The starting design is a 94-residue minibinder that lays its β-sheet against a DUF2442 domain-containing protein from Dyadobacter, possibly a single domain of that protein.

Target sequence: MLFQADDFEVEFEGMKVAIKVMNLAGRTVFQLTFPDGRKPLIISRSKVFDGHKVWMSIPEGRQSEAIPIGAKIVEHFQNTKSQ

Starting binder: LRVTEYGGIVSMRVSESEFVEQLVRRLREMLGADEDYLREIAEELLEEALKNPGVQAVRVEAPNGEAITVFATYDKEDDVYSLVLIPDDDEDFN

In silico complex, binder last:
Amino acid sequence: MLFQADDFEVEFEGMKVAIKVMNLAGRTVFQLTFPDGRKPLIISRSKVFDGHKVWMSIPEGRQSEAIPIGAKIVEHFQNTKSQ
Amino acid sequence: LRVTEYGGIVSMRVSESEFVEQLVRRLREMLGADEDYLREIAEELLEEALKNPGVQAVRVEAPNGEAITVFATYDKEDDVYSLVLIPDDDEDFN
């Protein structure tokens, strides 16, 4: 598969969150950087036992950010693929 | 010690003294890998988390081909390590 290295932004809570695509130990993850000064966050999309997919925050405890921002990341890639 | 499990994904917060034993215990439960091998990986991950800011990661693979990615983050305010254990899946954003 082609390497995806470009950063992009998504809208979240009225701010533009910068997304960096990274590979950590062979796993594609996304680093989130916030303009309001909160700590950066890494999120990973994972398939759970029942076949559904979830967004996990790394470190644990920021699922309320990981889930909506992860959905916008999926939307970003779906839009670029379709166009 | 706080442990959360969801859909095969395990999260825990451990002290430095708990780090290796708790990680090895959970990895043994999730993978059929050799305990000495798991202990070596856990010790190396702790050392990297102590030396480097940010998230440290390692892939742990069992002989049957199953694997888990372990993410470790040191929280210096609370003096604990966040460990997130994510089993391999077929999802990829390549």
């Amino acid at each position: 598969m082609l390497f995806q290295a470009d950063d992009f932004e998504v809208e979240f809570e009225g701010m533009k969150v910068a997304i960096k695509v990274m590979n950590l130990a062979g796993r594609t993850v996304f680093q989130l950087t916030f303009p309001d000064g909160r700590k950066p966050l890494i999120i990973s999309r994972s398939k759970v036992f029942d076949g559904h997919k979830v967004w996990m925050s790394i470190p644990e405890g920021r699922q309320s950010e990981a889930i909506p921002i992860g959905a916008k990341i999926v939307e970003h890639f779906q839009n670029t693929k379709s166009q | 010690l706080r442990v959360t499990e969801y859909g095969g994904i395990v999260s825990m917060r451990v002290s430095e003294s708990e780090f290796v034993e708790q990680l090895v215990r959970r990895l043994r439960e999730m993978l059929g890998a050799d305990e000495d091998y798991l202990r070596e990986i856990a010790e190396e991950l702790l050392e990297e988390a102590l030396k480097n800011p940010g998230v440290q990661a390692v892939r742990v693979e069992a002989p049957n081909g199953e694997a888990i990615t372990v993410f470790a983050t040191y929280d210096k305010e609370d003096d604990v390590y966040s460990l997130v254990l994510i089993p391999d899946d077929d999802e990829d954003f390549n």

Binder F71 rests on target L24, R27, V29 and I58, with binder V55, A57, V84 and I86 also packing in this area. The binder's Y6, G7, I9 and S11 meet the target's V48, F49, V54, M56 and E60, while its acidic C-terminal tail forms salt bridges with target R27, K47 and K53.

All structures and outcomes here come from a structure prediction model, and none has been tested experimentally. Each variant carries mutations in the binder and is compared with the parent sequence, meaning the best design so far. Its mutations are discarded unless it becomes the new parent.

Q: Binder A57 touches target L24, E91 pairs with target K53, and F93 lies against target F30, R45, W55, V74 and F77. What does A57S/E91L/F93Y do?

A: Affinity is expected to stay about the same. S57 only grazes the target, L91 trades the salt bridge for packing on target R45, S46 and K53, and Y93 hydrogen-bonds to the backbone of target T28. The new contacts may offset those lost.

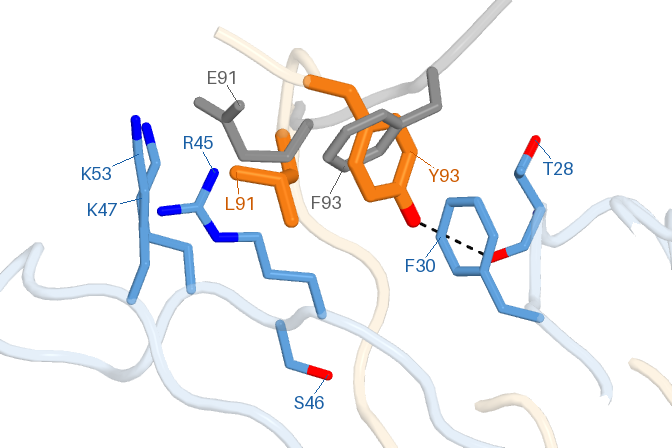
F93Y and E91L near target T28, R45 and K53, with the old binder laid onto the new pose (old side chains gray, new ones orange, target residues blue). Dashes in these pictures mark polar contacts in a single prediction; only those that persist from model to model count as bonds in the text.

Q: Binder S11 sits against target E60, while D90 and E91 form salt bridges with target K47 and K53. How does S11A/D90P/E91Q compare?

A: Little change in affinity is predicted. A11 keeps its contact, but both salt bridges disappear, as does the one from binder D89 to target R27. These charge pairs may contribute little, as is common where water competes for them.

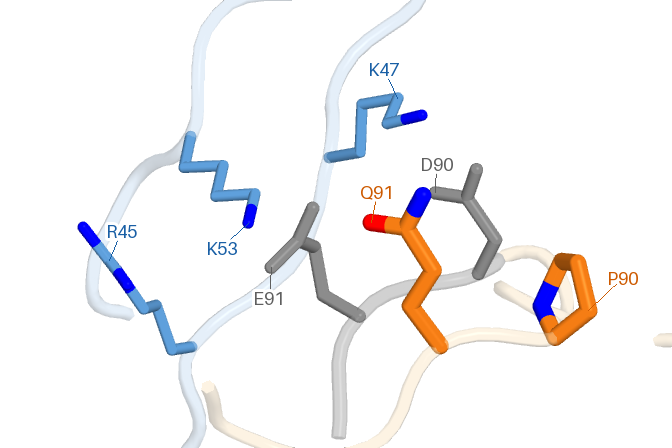
E91Q and D90P beside target R45, K47 and K53.

Q: Binder R59 brushes target A25, and T73 lightly touches target I58 and P59. What follows from R59M/T73W?

A: This variant is expected to reduce affinity greatly. M59 remains peripheral, while W73 packs against target I42, I58 and P59, and binder D89 loses its hold on target R27 and K47. The bulky indole may disturb how the sheet sits, although losing R59 could also matter.

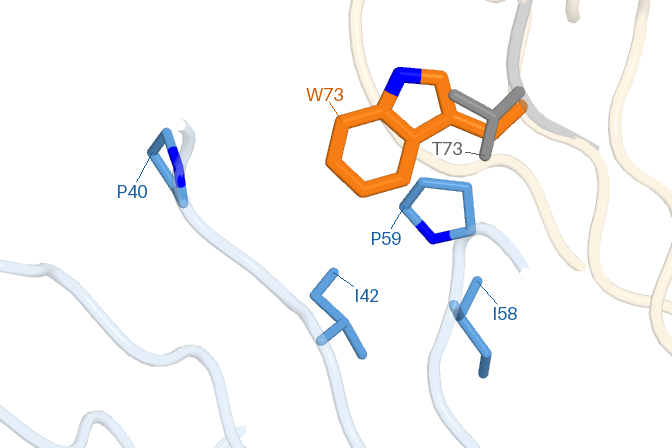
T73W with target P40, I42, I58 and P59.

Q: Binder A57 and F71 share target L24, and F71 also covers target R27, V29 and I58. How does A57V/F71I fare?

A: Reduced affinity is expected. V57 adds contact with target A25, but I71 retains only target I58. A branched aliphatic side chain probably cannot span the patch as the flat ring does, though the two mutations are not separated.

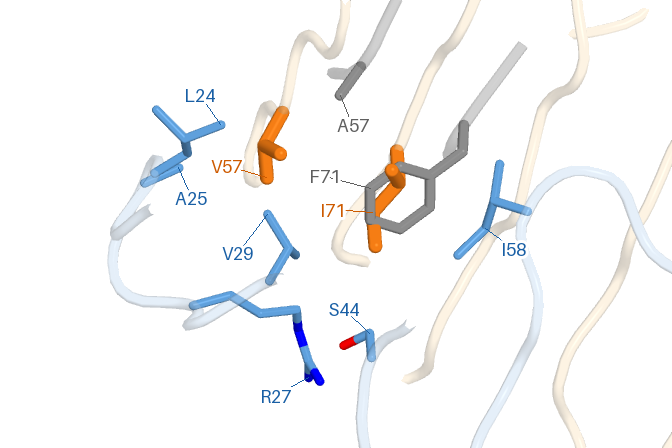
F71I and A57V among target L24, A25, R27, V29 and I58.

Q: F71V/E91W replaces the same binder ring, along with the glutamate that pairs with target K53. What is the effect?

A: The pair is expected to reduce affinity. V71 reaches target L24 and I58 but misses R27 and V29, and binder G7 loses its backbone hydrogen bond to target F49. W91 finds target F30, R45 and W55, which apparently does not make up for the thinner central packing.

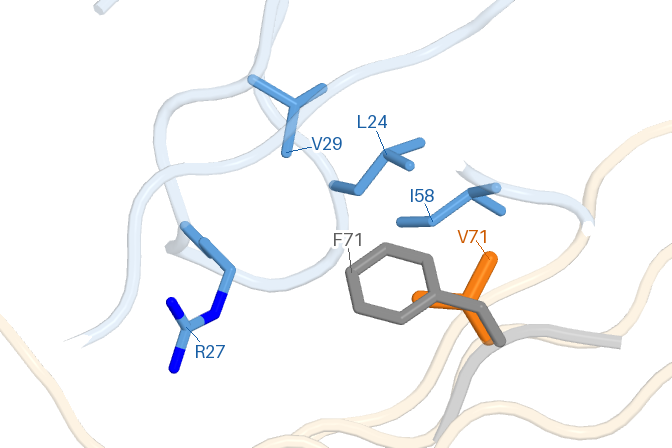
F71V facing target L24, R27, V29 and I58.

Q: Binder G7 makes a backbone hydrogen bond with target F49, I9 touches target M56, and I86 leans on target R27. What happens with G7Y/I9E/I86Y?

A: A large reduction in affinity is predicted. Y86 spreads onto target S44, S46 and M56, but Y7 lacks the backbone bond and E9 brings a negative charge near target E60. Repulsion and the loss of glycine's flexibility are both plausible causes.

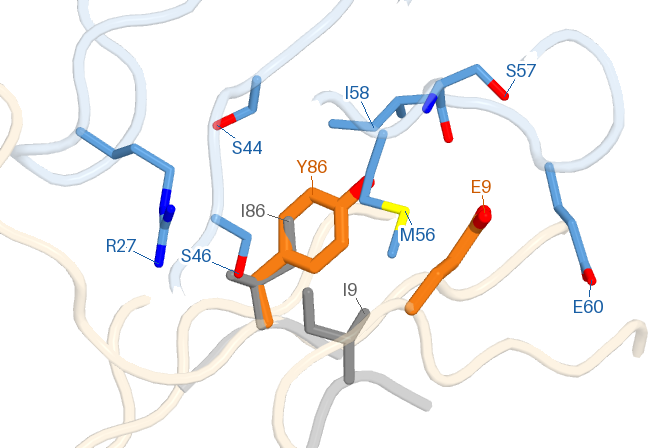
I86Y and I9E with target R27, S44, S46, M56 and E60.

Q: Binder A57 contacts target L24, R59 skims target A25, and N94 has no stable partner. What does A57V/R59L/N94S bring?

A: It is expected to reduce affinity. V57 touches target L24 and A25, L59 and S94 gain nothing, and binder V55 leaves target I58. Both variants containing A57V fall behind, which hints that space is tight there without proving it.

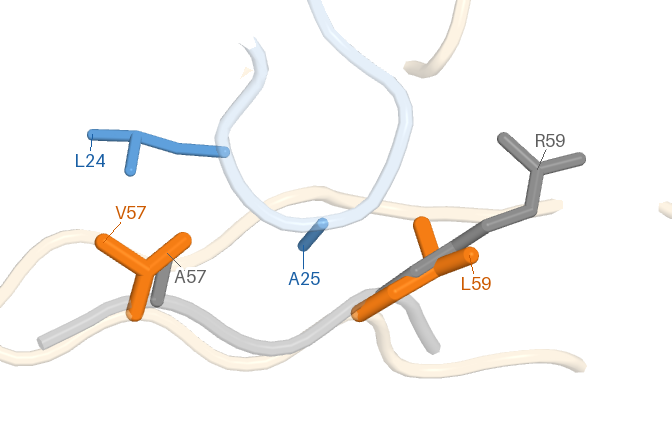
A57V and R59L next to target L24 and A25.

Q: Binder D89 forms a salt bridge with target R27, touches target S46 and K47, and hydrogen-bonds to the latter's backbone. A57 rests on target L24. What comes of A57N/D89Y?

A: Predicted affinity is sharply reduced. N57 gains a hydrogen bond to the backbone of target A25, while Y89 keeps only packing against target K47. Binder D88 takes over the salt bridge, so the cost may lie in D89's lost backbone bond or in binder F71 slipping off target V29.

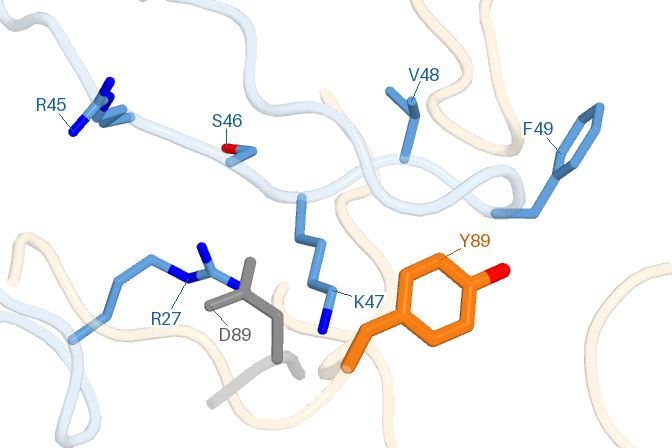
D89Y near target R27, S46 and K47.

Q: Binder G7 bonds to the backbone of target F49, and V55 sits on target I42 and I58. How does G7W/V55F perform?

A: The variant is expected to reduce affinity. F55 reaches the same partners as valine. W7 packs against target V48, F49, H52 and V54 but gives up the backbone bond, as Y7 does, suggesting that this loop needs glycine to make it.

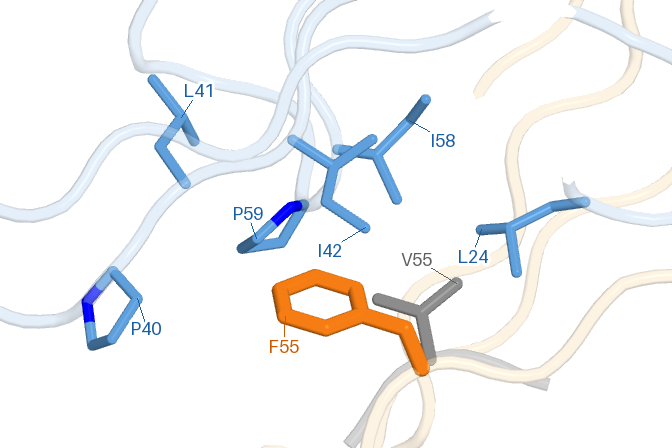
V55F with target L24, I42, I58 and P59.

Q: Binder A57 meets target L24, V58 grazes target A25, and F93 occupies the patch around target F30 and W55. What about A57W/V58F/F93E?

A: Affinity is expected to be greatly reduced. The model cannot place this binder reliably, so no new contacts can be read. Two large neighbouring aromatics might disrupt the strand or its fit, and glutamate would poorly suit a largely hydrophobic patch.

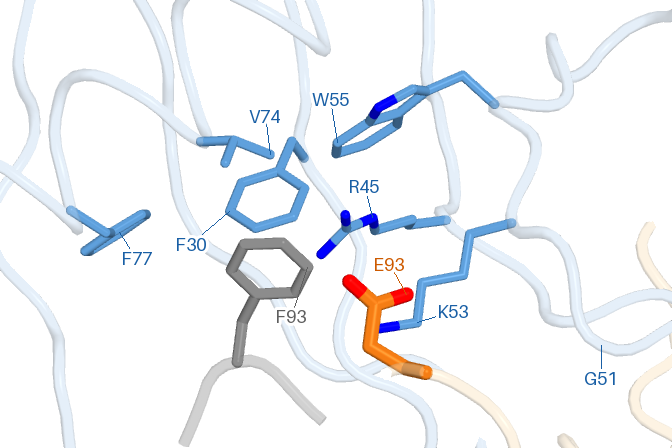
F93E near target F30, R45, W55, V74 and F77, with the variant laid onto the parent's pose.

Q: D88E/F93L alters that same binder phenylalanine and an aspartate that lightly touches target R27. What is the result?

A: Expected affinity is essentially unchanged. E88 stays marginal and L93 has no lasting contact, while binder Y6 and N94 gain hydrogen bonds to target H52 and K53, respectively. Despite its many starting neighbours, F93 appears replaceable.

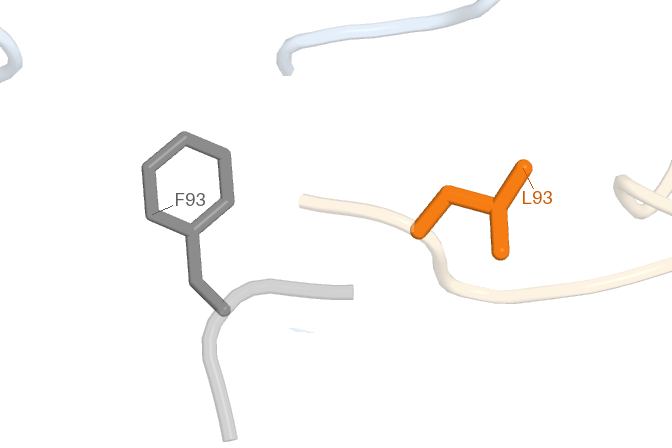
F93L with the old binder laid onto the new pose and no target residue near enough to draw.

Q: Binder A57 touches target L24, and F71 spans target L24, R27, V29 and I58. Where does A57G/F71H lead?

A: These mutations are expected to reduce affinity severely, and no reliable binding arrangement emerges. Glycine tends to destabilize strands, and histidine puts a polar ring against a mostly nonpolar surface. Either could contribute.

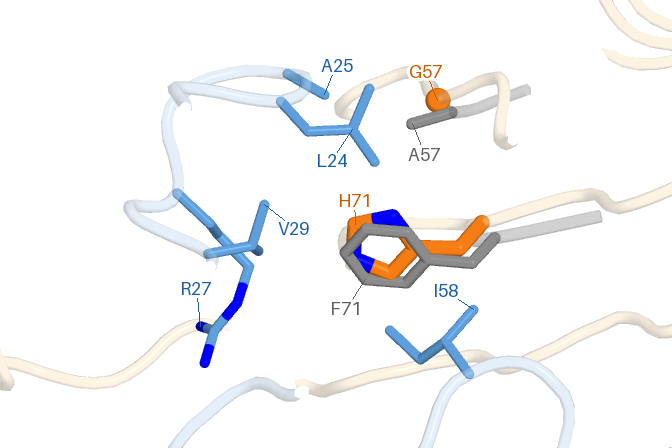
F71H and A57G with target L24, A25, R27, V29 and I58.

Q: Binder T4 has no consistent target contact, and E91 pairs with target K53. What does T4R/E91Q do?

A: It is expected to enhance affinity and becomes the parent sequence. Q91 packs against target R27 and T28 and hydrogen-bonds to the T28 backbone. R4 just reaches target E60, while binder Y6 moves from target V48 and V54 to M56 and E60, hydrogen-bonding to the latter. The earlier variant containing E91Q shows no gain, so a positive charge near target E60 may be the difference, but neither mutation is tested alone.

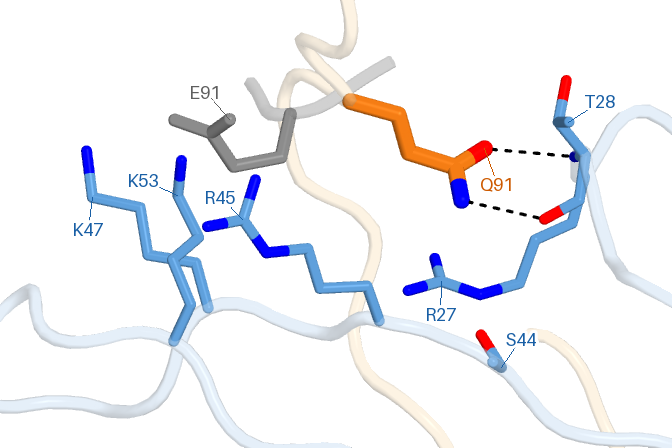
E91Q among target R27, T28, R45 and K53.

Q: Binder E5 and K76 make no sustained contact, and T69 skirts target L24, A25 and R27. How does E5N/T69V/K76P compare with the new parent?

A: Enhanced affinity is expected, and all three mutations pass into the parent sequence. The contacts are essentially unchanged and do not explain the gain. Valine favors strands and proline can stiffen loops, so the binder may simply hold its shape better.

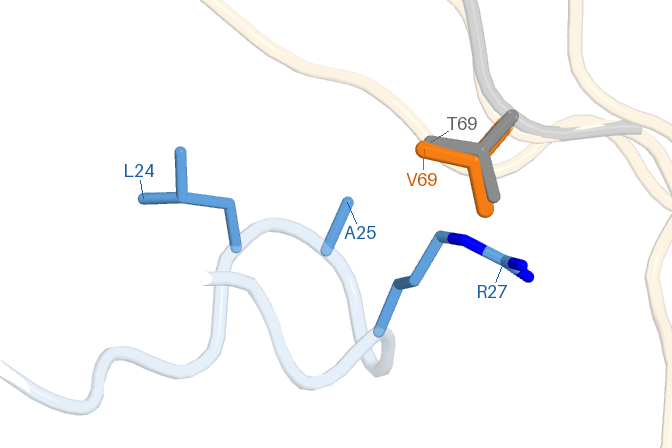
T69V beside target L24, A25 and R27.

Q: Binder D89 still pairs with target R27 and bonds to the backbone of target K47, while N94 brushes target R45. What follows from D89K/N94T?

A: The change is expected to reduce affinity. K89 only grazes target R27, although binder D88 picks up the salt bridge and the T94 backbone bonds to target R45. Lysine probably suits this positively charged neighbourhood poorly and, like tyrosine, fails to reproduce aspartate's backbone bond.

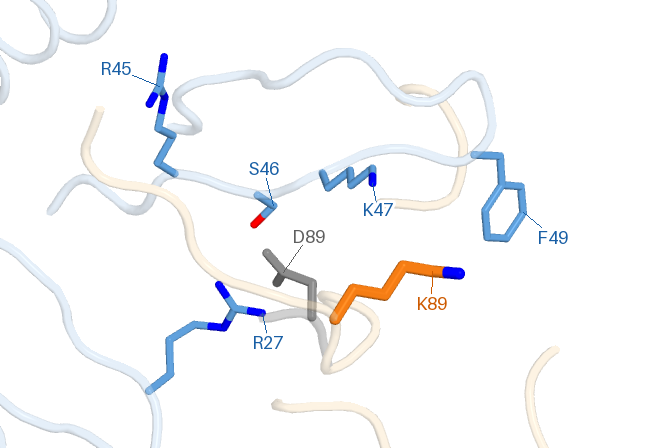
D89K with target R27, R45, S46 and K47.

Q: Binder S11 touches target E60, Q91 holds target R27 and T28, and F93 lies on target F30, R45 and W55. How does S11I/Q91I/F93N fare?

A: The prediction is for reduced affinity. I11 still meets target E60, but binder Y6 loses its hydrogen bond there. I91 lacks the bond to target T28, and N93 makes only glancing contact. The lost hydrogen bonds offer a plausible explanation, perhaps with the larger I11 crowding out Y6.

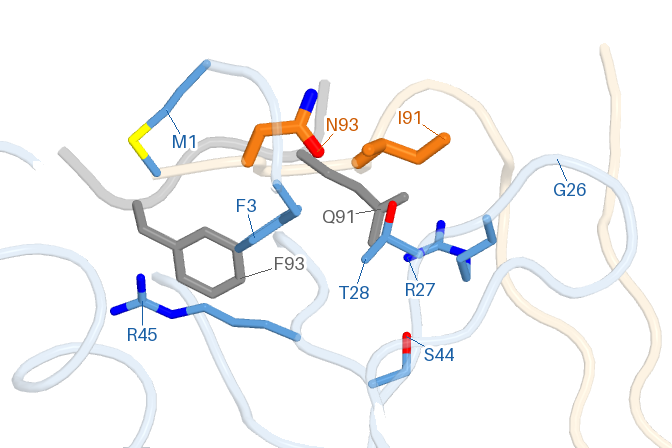
Q91I and F93N near target M1, R27, T28 and R45.

Q: Binder R59 is at the edge of target A25, and F71 covers target L24, R27, V29 and I58. What is the effect of R59F/F71L?

A: It is expected to reduce affinity by a wide margin. F59 gains no packing, and L71 loses target R27 and V29, as isoleucine and valine do. The ring's reach again seems important, although every variant replacing R59 also falls behind.

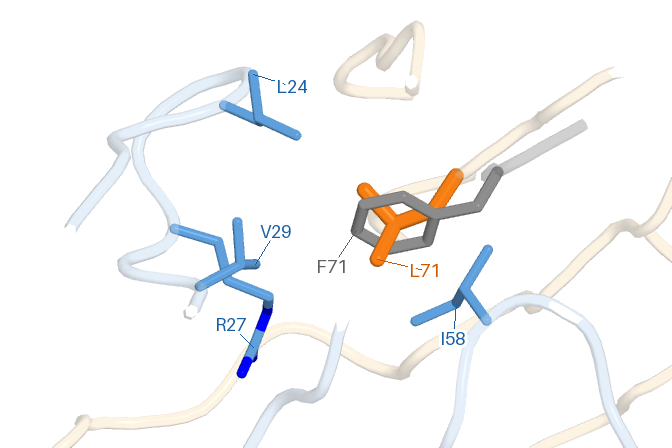
F71L against target L24, R27, V29 and I58.

Q: Binder R4 lies just within reach of target E60, and I9 rests on target M56. What happens with R4I/I9Y?

A: Greatly reduced affinity is expected. I4 hardly engages the target, and although Y9 adds target V54, binder Y6 loses its packing and hydrogen bond with target E60. Removing the positive charge or enlarging position 9 may undo the arrangement around that glutamate.

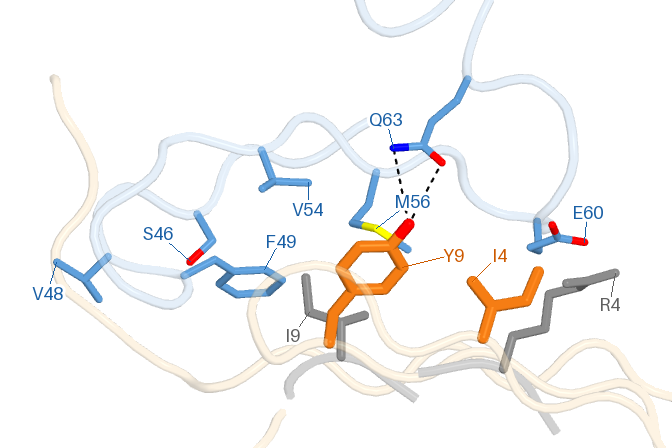
I9Y and R4I with target V48, V54, M56 and E60.

Q: Binder S11 contacts target E60, and S82 contacts target P59. What does S11A/S82D bring?

A: This variant is expected to enhance affinity and becomes the parent sequence. Both contacts persist, and D82 adds a hydrogen bond to the backbone of target E60, which may outweigh the nearby like charge. S11A also appears in an earlier neutral variant, pointing tentatively to S82D as the source of the gain.

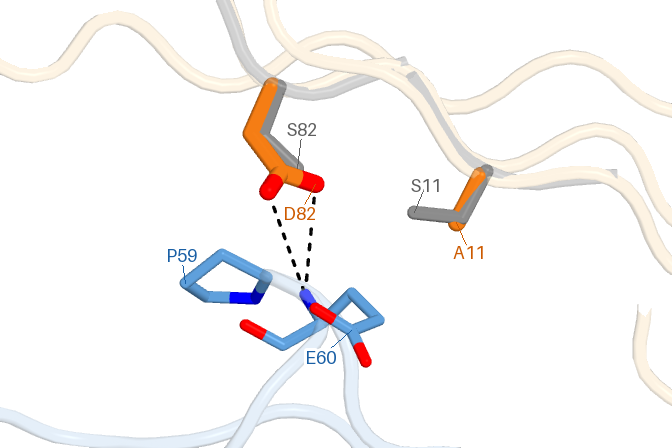
S82D and S11A beside target P59 and E60.

The best design overall carries T4R/E5N/S11A/T69V/K76P/S82D/E91Q. Together these mutations are expected to enhance affinity greatly over the start. Its interface is modelled with confidence and now includes a salt bridge from binder R4 to target E60.

Final binder: LRVRNYGGIVAMRVSESEFVEQLVRRLREMLGADEDYLREIAEELLEEALKNPGVQAVRVEAPNGEAIVVFATYDPEDDVYDLVLIPDDDQDFN

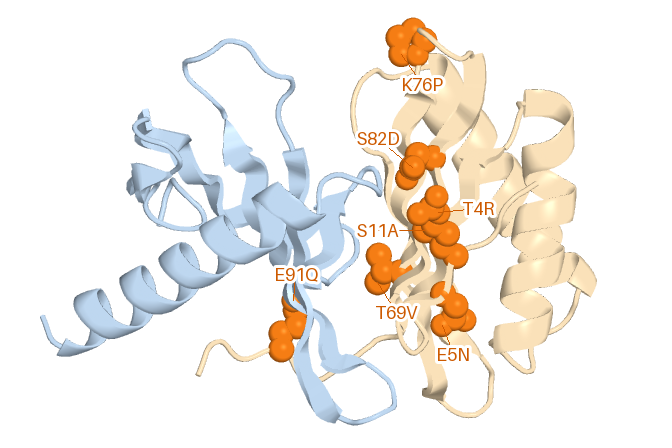
The whole final complex, with the target pale blue, the binder pale orange and side chains that differ from the start as orange spheres.

Against this target, the predictions favor a hydrophobic sheet centred on binder F71, whose ring spans target L24, R27, V29 and I58. Modest nonpolar side chains support it: A57 on target L24, V55 and V84 on target I58, I86 on target R27, and I9 on target M56. Glycine at binder position 7 allows the backbone bond to target F49.

Around that centre, they favor well-placed polar groups. Target E60 takes a salt bridge from binder R4 and hydrogen bonds from Y6 and D82, with a small residue at binder position 11 alongside and T73 against target P59. In the binder's tail, D89 and Q91 bond to the backbone of target K47 and T28, whereas F93 and the salt bridges to the target's lysines appear dispensable.

The predictions disfavor variants that replace binder F71, G7, D89 or R59, put large side chains at positions 57 or 73, or place an acid or a bulky ring at position 9. Because the mutations come in groups, these preferences are inferences. A broader pattern is that added bulk repeatedly makes new contacts while existing ones are lost and predicted affinity falls.